# Designing a minibinder against an archaeal MobA-like protein

The target was an archaeal MobA-like NTP transferase domain-containing protein, possibly just one domain of it: MISMTTALIFAGGKSTRMGEDKSQMFGGVNRIIKQCKLSSVTRIITLCGDKSRMKMFDGEVWPDPEFCNSLVELVAWSINQIDDDVILIPCDAFNLQSTGIDALIQQGNCVPVDQQQQRQPLMARITNRSLINWDGGTINQLFSRFSNYQNSDLASQFANFNQNSDLSSHQ

The starting design was an 81-residue minibinder: MSPEEEFEEQVREAYERFRENLRQLFIMLLDVLDEEPEDEEELEIKELELEMIKPLGKHAVIRYARRLEEAIEAYEEAKAQ

The target site combined exposed hydrophobic residues (M54, W62, P63, F67, W77) with lysines (K51, K55) and acids (E60, E66, D83). The binder faced it with two helices. All structures and changes in binding described here were computed, and none was measured. Mutations always refer to the binder, and the starting design served as the first running best.

## The aromatic patch and its acidic edge

The first mutant combined D31E and I45M. D31, on helix 1, lay near the like-charged target E66, while I45, on helix 2, rested against target K51. Predicted binding was much weaker. No reliable pose emerged, and the two mutations' effects could not be separated.

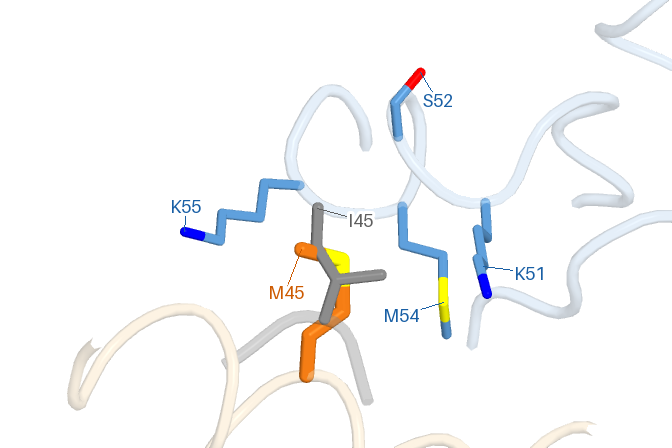
I45M near target K51, S52, M54 and K55, with the old side chain gray, the new one orange and target residues blue. In every panel, a dashed line is a polar contact in that particular model; a bond that most other predictions lack is treated as absent in the text.

Q24Y replaced a helix 1 glutamine that lay against target F67. Computed binding went down sharply, leaving the binder's placement uncertain. Tyrosine may have been too bulky here, even beside an aromatic partner.

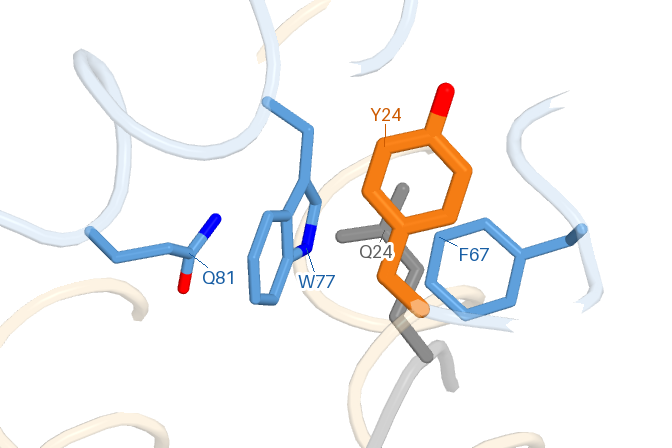
Q24Y with target F67, W77 and Q81.

D31Q and P55K came together, changing the acid near target E66 and a helix 2 proline with no steady contact. Predicted binding improved, and this mutant became the running best. Binder Q31 grazed target E66, binder K55 grazed target E60, and binder L56 gained packing against target W77 and Q81. Relieving charge repulsion may have helped, as may removing a proline, which disrupts helical hydrogen bonding.

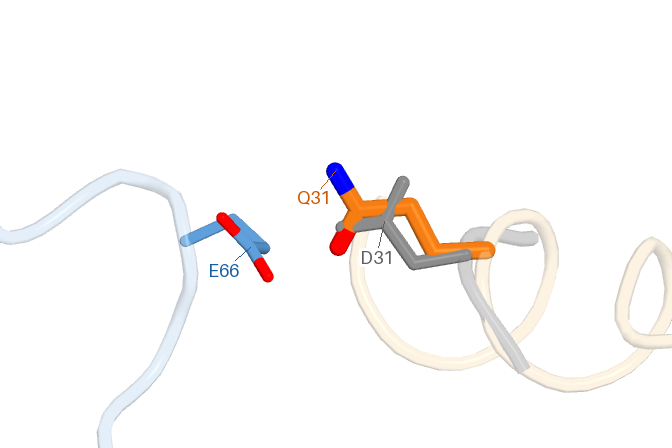
D31Q beside target E66.

## Along the binder's second helix

E44L removed a glutamate that packed against target K55 and formed a salt bridge with it. The mutant scored far below the running best and had no dependable pose. Leucine cannot pair with a charge, which probably explained the loss.

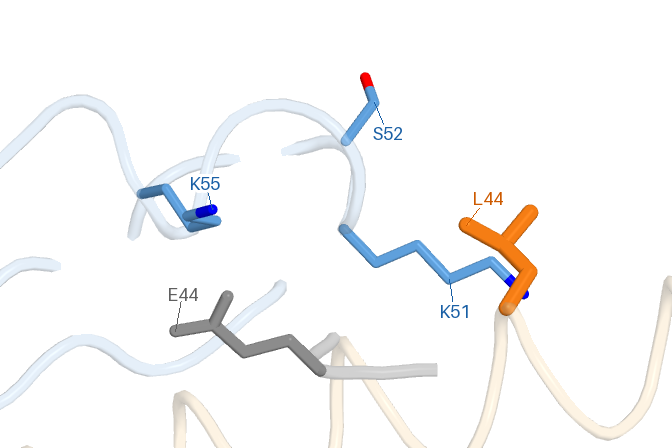
E44L overlaid on the earlier pose, with target K51, S52 and K55.

E44P changed the same glutamate, alongside R63N, which replaced an arginine hydrogen-bonded to the backbone of target N80. Predicted binding was greatly reduced, and no pose could be trusted. Proline also lacks a charge and might have distorted the helix, while asparagine has less reach than arginine.

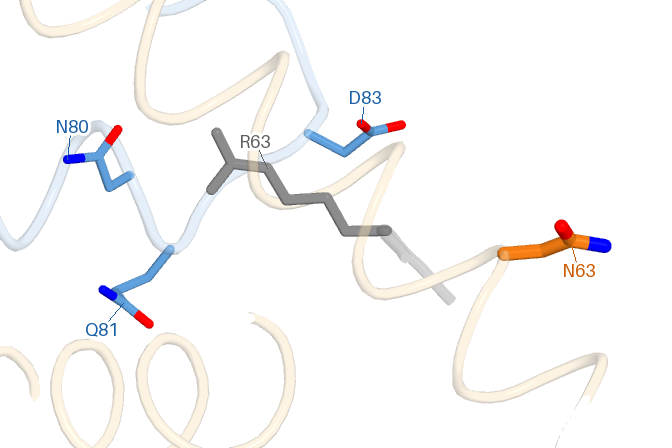
R63N overlaid on the earlier pose, with target N80, Q81 and D83.

M52V shortened a side chain lying on target W62 and P63. Predicted binding was stronger, so the mutation joined the running best. Valine kept both partners, and binder K55 formed a salt bridge with target E60. A compact hydrophobic residue may have let the helix settle more snugly.

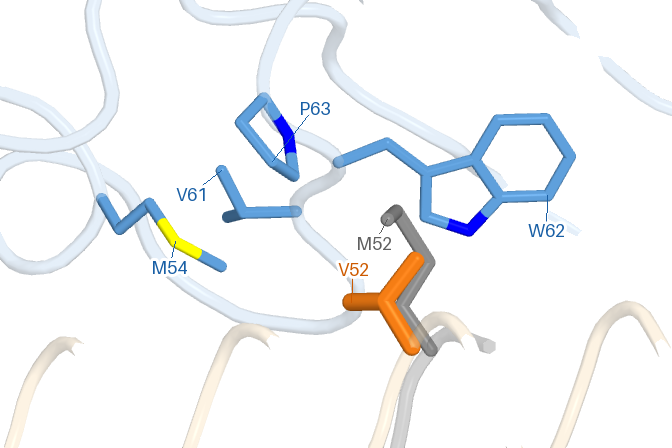
M52V with target M54, V61, W62 and P63.

## Around target K51 and M54

E35D shortened a loop glutamate that packed and formed a salt bridge with target K51, and L48F enlarged a leucine resting on target M54. Computed binding fell steeply, with no convincing pose. Lost reach, added bulk or both could have been responsible.

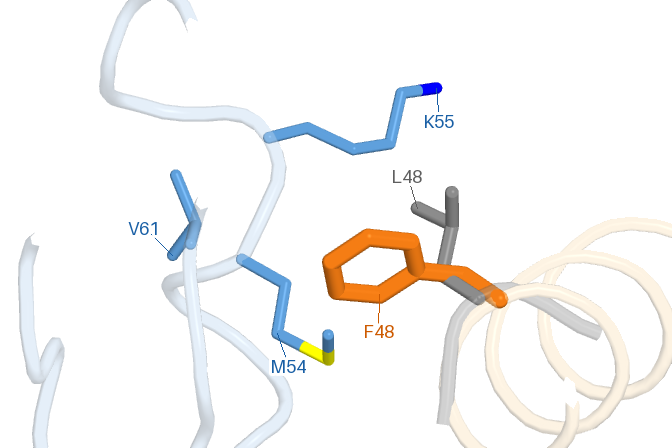
L48F overlaid on the earlier pose, with target M54, K55 and V61.

E35F alone replaced that same partner of target K51. It scored far below the running best. The ring only brushed the lysine, the salt bridge was gone, and binder R63 lost a hydrogen bond to the backbone of target Q81. This loop position probably needed an acid long enough to reach the lysine.

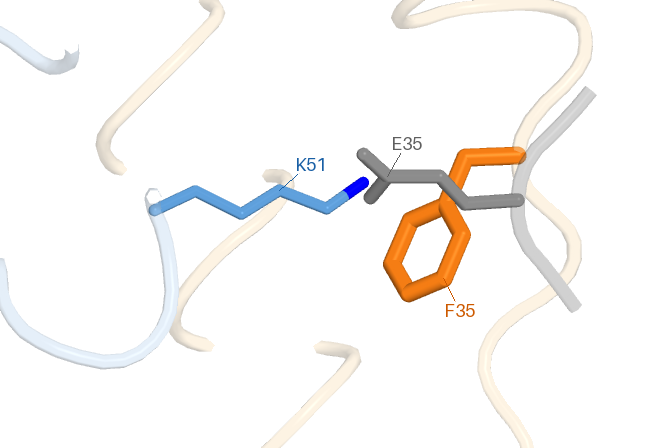
E35F beside target K51.

E49I altered a glutamate lying against target K51, while V52M restored methionine over target W62 and P63. Predicted binding was much weaker, and the pose was unresolved. Methionine had already proved less favorable than valine, but it had allowed a defined pose, suggesting that losing the glutamate also mattered.

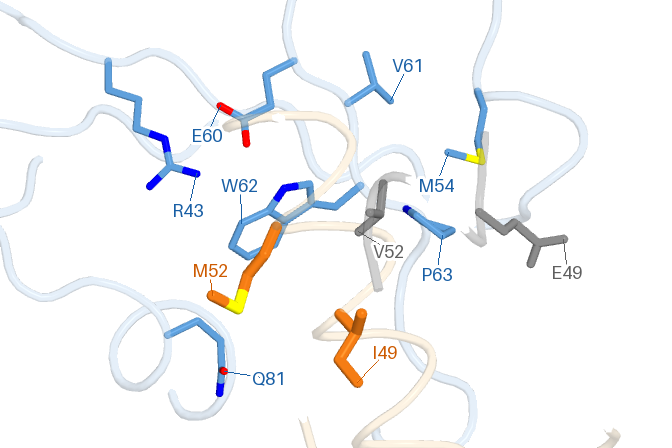
V52M and E49I overlaid on the earlier pose, with target R43, M54, E60, V61, W62, P63 and Q81.

E49L changed that neighbor of target K51 again, together with L30E at a position without steady target contact. Computed binding dropped far, with no credible placement. Removing an acid near the lysine may have hurt, though a new charge at position 30 could also have unsettled the binder's fold.

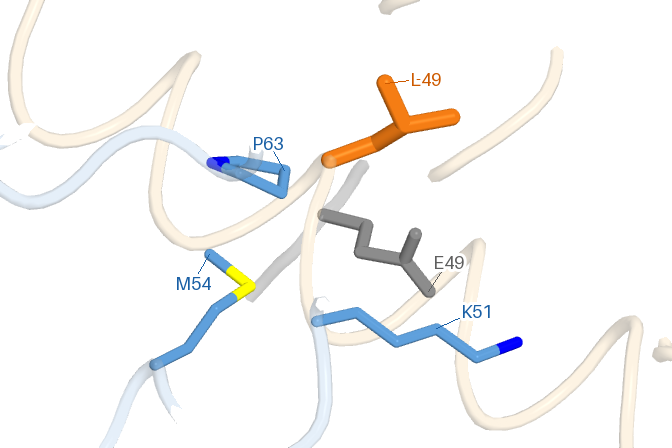
E49L overlaid on the earlier pose, with target K51, M54 and P63.

## The hydrophobic center and its surroundings

M28I, I45L and V52F changed residues that touched target F67, K51, and the W62–P63 pair, respectively. Predicted binding was greatly reduced. All three kept their partners, with I28 also reaching target P65, L45 target S52, and F52 target W77. Binder Q24, I27 and L48 gained contacts too, but the salt bridge between binder K55 and target E60 disappeared. The larger ring may have shifted the helix; added contact did not guarantee a better fit.

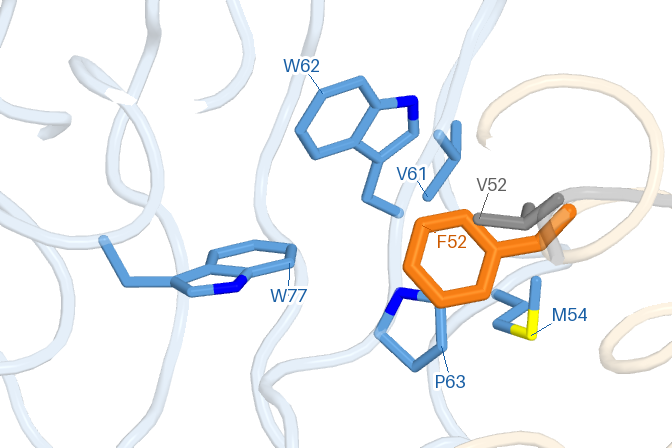
V52F with target M54, V61, W62, P63 and W77.

Q31E, L48K and V52I replaced residues resting on target E66, M54, and the W62–P63 pair, respectively. The mutant scored far below the running best. E31 brought negative charge back beside target E66, K48 put a charge against target M54, and I52 lost target P63. Binder Q24 also lost its hydrogen bond to target W77. Any of these could have contributed.

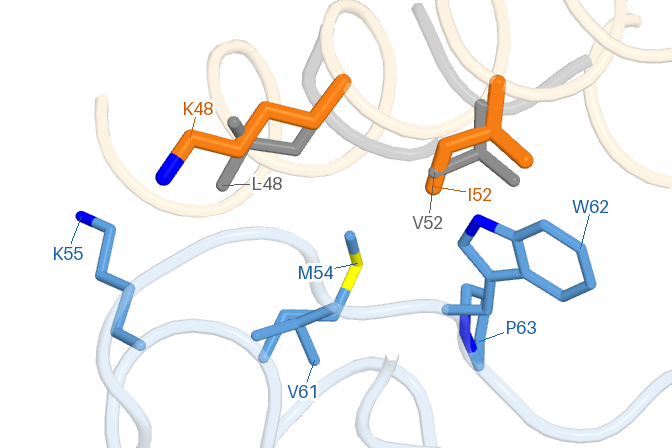
V52I and L48K with target M54, K55, V61, W62 and P63.

E69A trimmed a helix 2 residue with no steady target contact. Predicted binding was essentially unchanged, and the mutation was not kept. Alanine likewise stayed clear of the target. Elsewhere, target K51 gained a salt bridge with binder E49 and lost packing with binder E35.

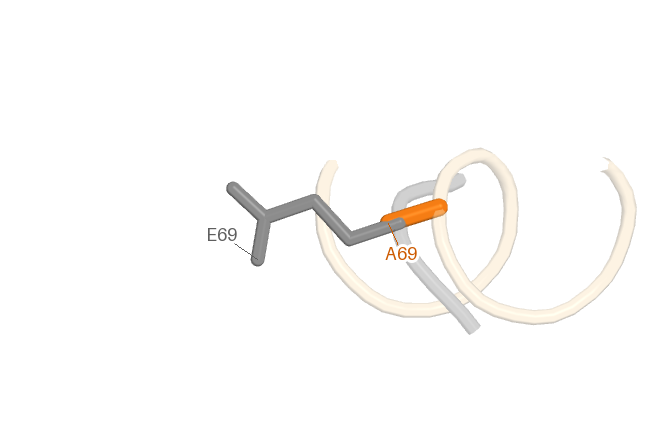
E69A, with no target residue close enough to be drawn.

Q31S shortened the residue against target E66, and V52K replaced the valine on target W62 and P63. Computed binding went far down, and the complex had no reliable arrangement. Burying a charge on that hydrophobic surface was a plausible cause, although serine's effect was not isolated.

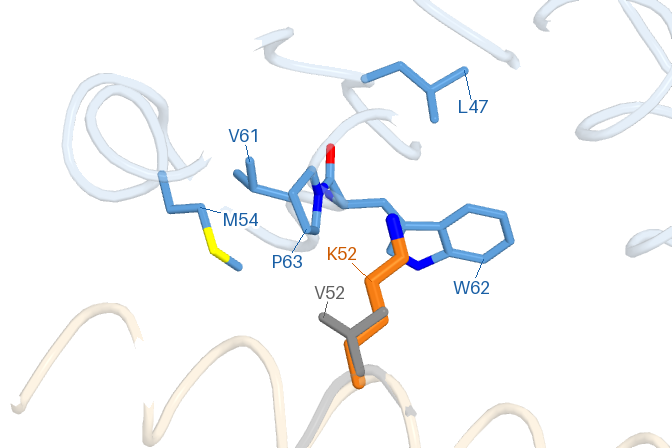
V52K overlaid on the earlier pose, with target L47, M54, V61, W62 and P63.

## Around target E66, W77 and Q81

N21Q, Q31H and G57A came together. N21 had skimmed target Q81, Q31 lay against target E66, and G57 had no steady contact. Predicted binding improved, and all three entered the running best. Their own contacts stayed much the same, but binder H59 gained hydrogen bonds to target D83 and the backbone of target Q81, which binder R63 released. Alanine may have steadied helix 2, and histidine may have suited the neighboring acid, but neither was tested alone.

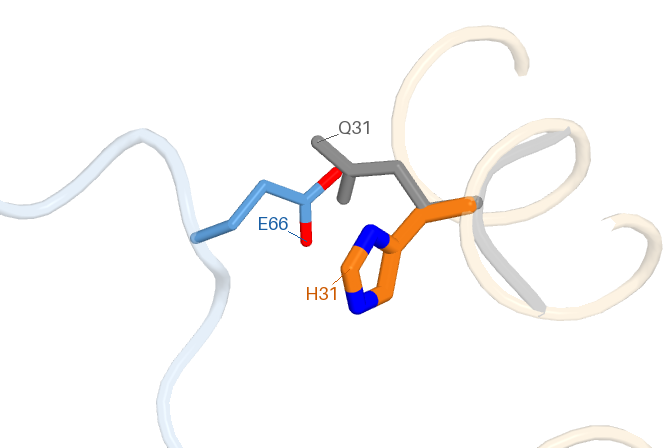
Q31H beside target E66.

L56M replaced a leucine nestled against target W62, W77 and Q81. Predicted binding was weaker. Methionine kept the tryptophans but lost Q81, and binder H59 lost its new hydrogen bonds. Binder R63 picked up contacts with target Q81 and D83, and binder L48 with target K55, evidently without compensating. Leucine's branched shape probably positioned this stretch of helix better.

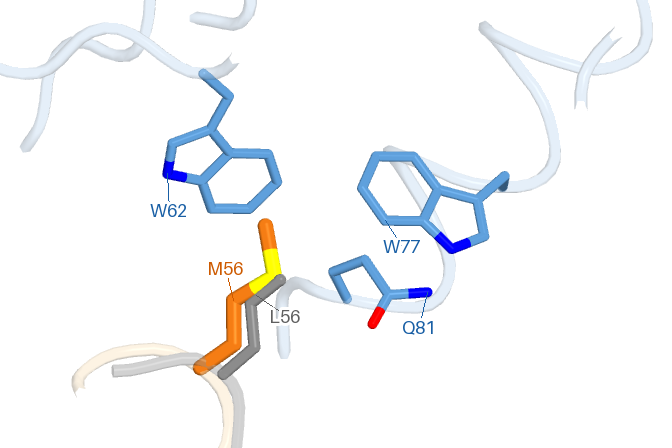
L56M with target W62, W77 and Q81.

Q24D, H31Q and Y64F were combined. Q24 touched target F67 and hydrogen-bonded to target W77, H31 rested on target E66, and Y64 had no steady contact. The mutant scored about level with the running best and was not retained. D24 preserved both interactions, Q31 packed and hydrogen-bonded with target E66, and F64 stayed out of contact. Positions 24 and 31 thus seemed to accept more than one polar residue.

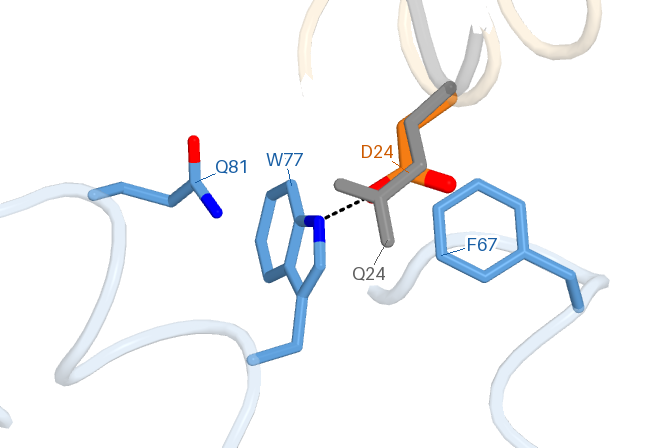
Q24D with target F67, W77 and Q81.

## What the target wants from a binder

The best design carried N21Q, D31H, M52V, P55K and G57A. It had a confidently modelled interface and far stronger predicted binding than the start: MSPEEEFEEQVREAYERFREQLRQLFIMLLHVLDEEPEDEEELEIKELELEVIKKLAKHAVIRYARRLEEAIEAYEEAKAQ

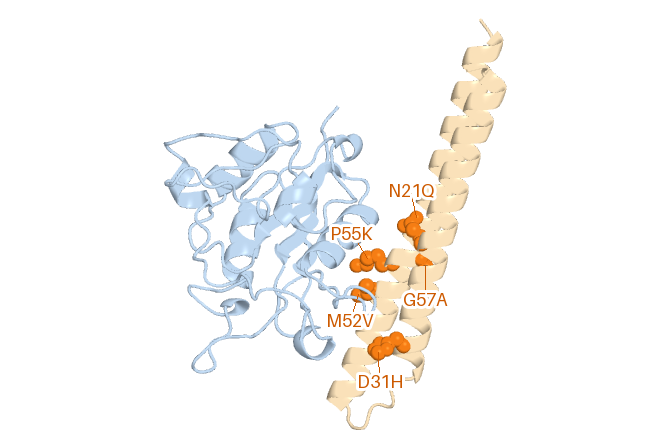
The final complex, with the target pale blue, the binder pale orange and side chains that differ from the start as orange spheres.

The predictions favored a closely fitted hydrophobic center. Binder V52 covered target W62 and P63, and binder L56 met target W62, W77 and Q81, each outscoring methionine. Binder M28, I45 and L48 supplied further packing, though they were only changed in combinations.

Around that center, the predictions favored complementary charges: binder E35 and E49 by target K51, binder E44 by target K55, and binder K55 by target E60. Binder H59, R63 and R66 engaged target D83. Position 31 did best with histidine or glutamine, and position 24 with a modest polar side chain that could hydrogen-bond to target W77.

The clearest changes to avoid were hydrophobic replacements for binder E35 or E44 and a bulky ring at position 24. Combined mutants also argued, less directly, against an acid at 31, loss of the acid at 49, and bulk or charge at 48 and 52.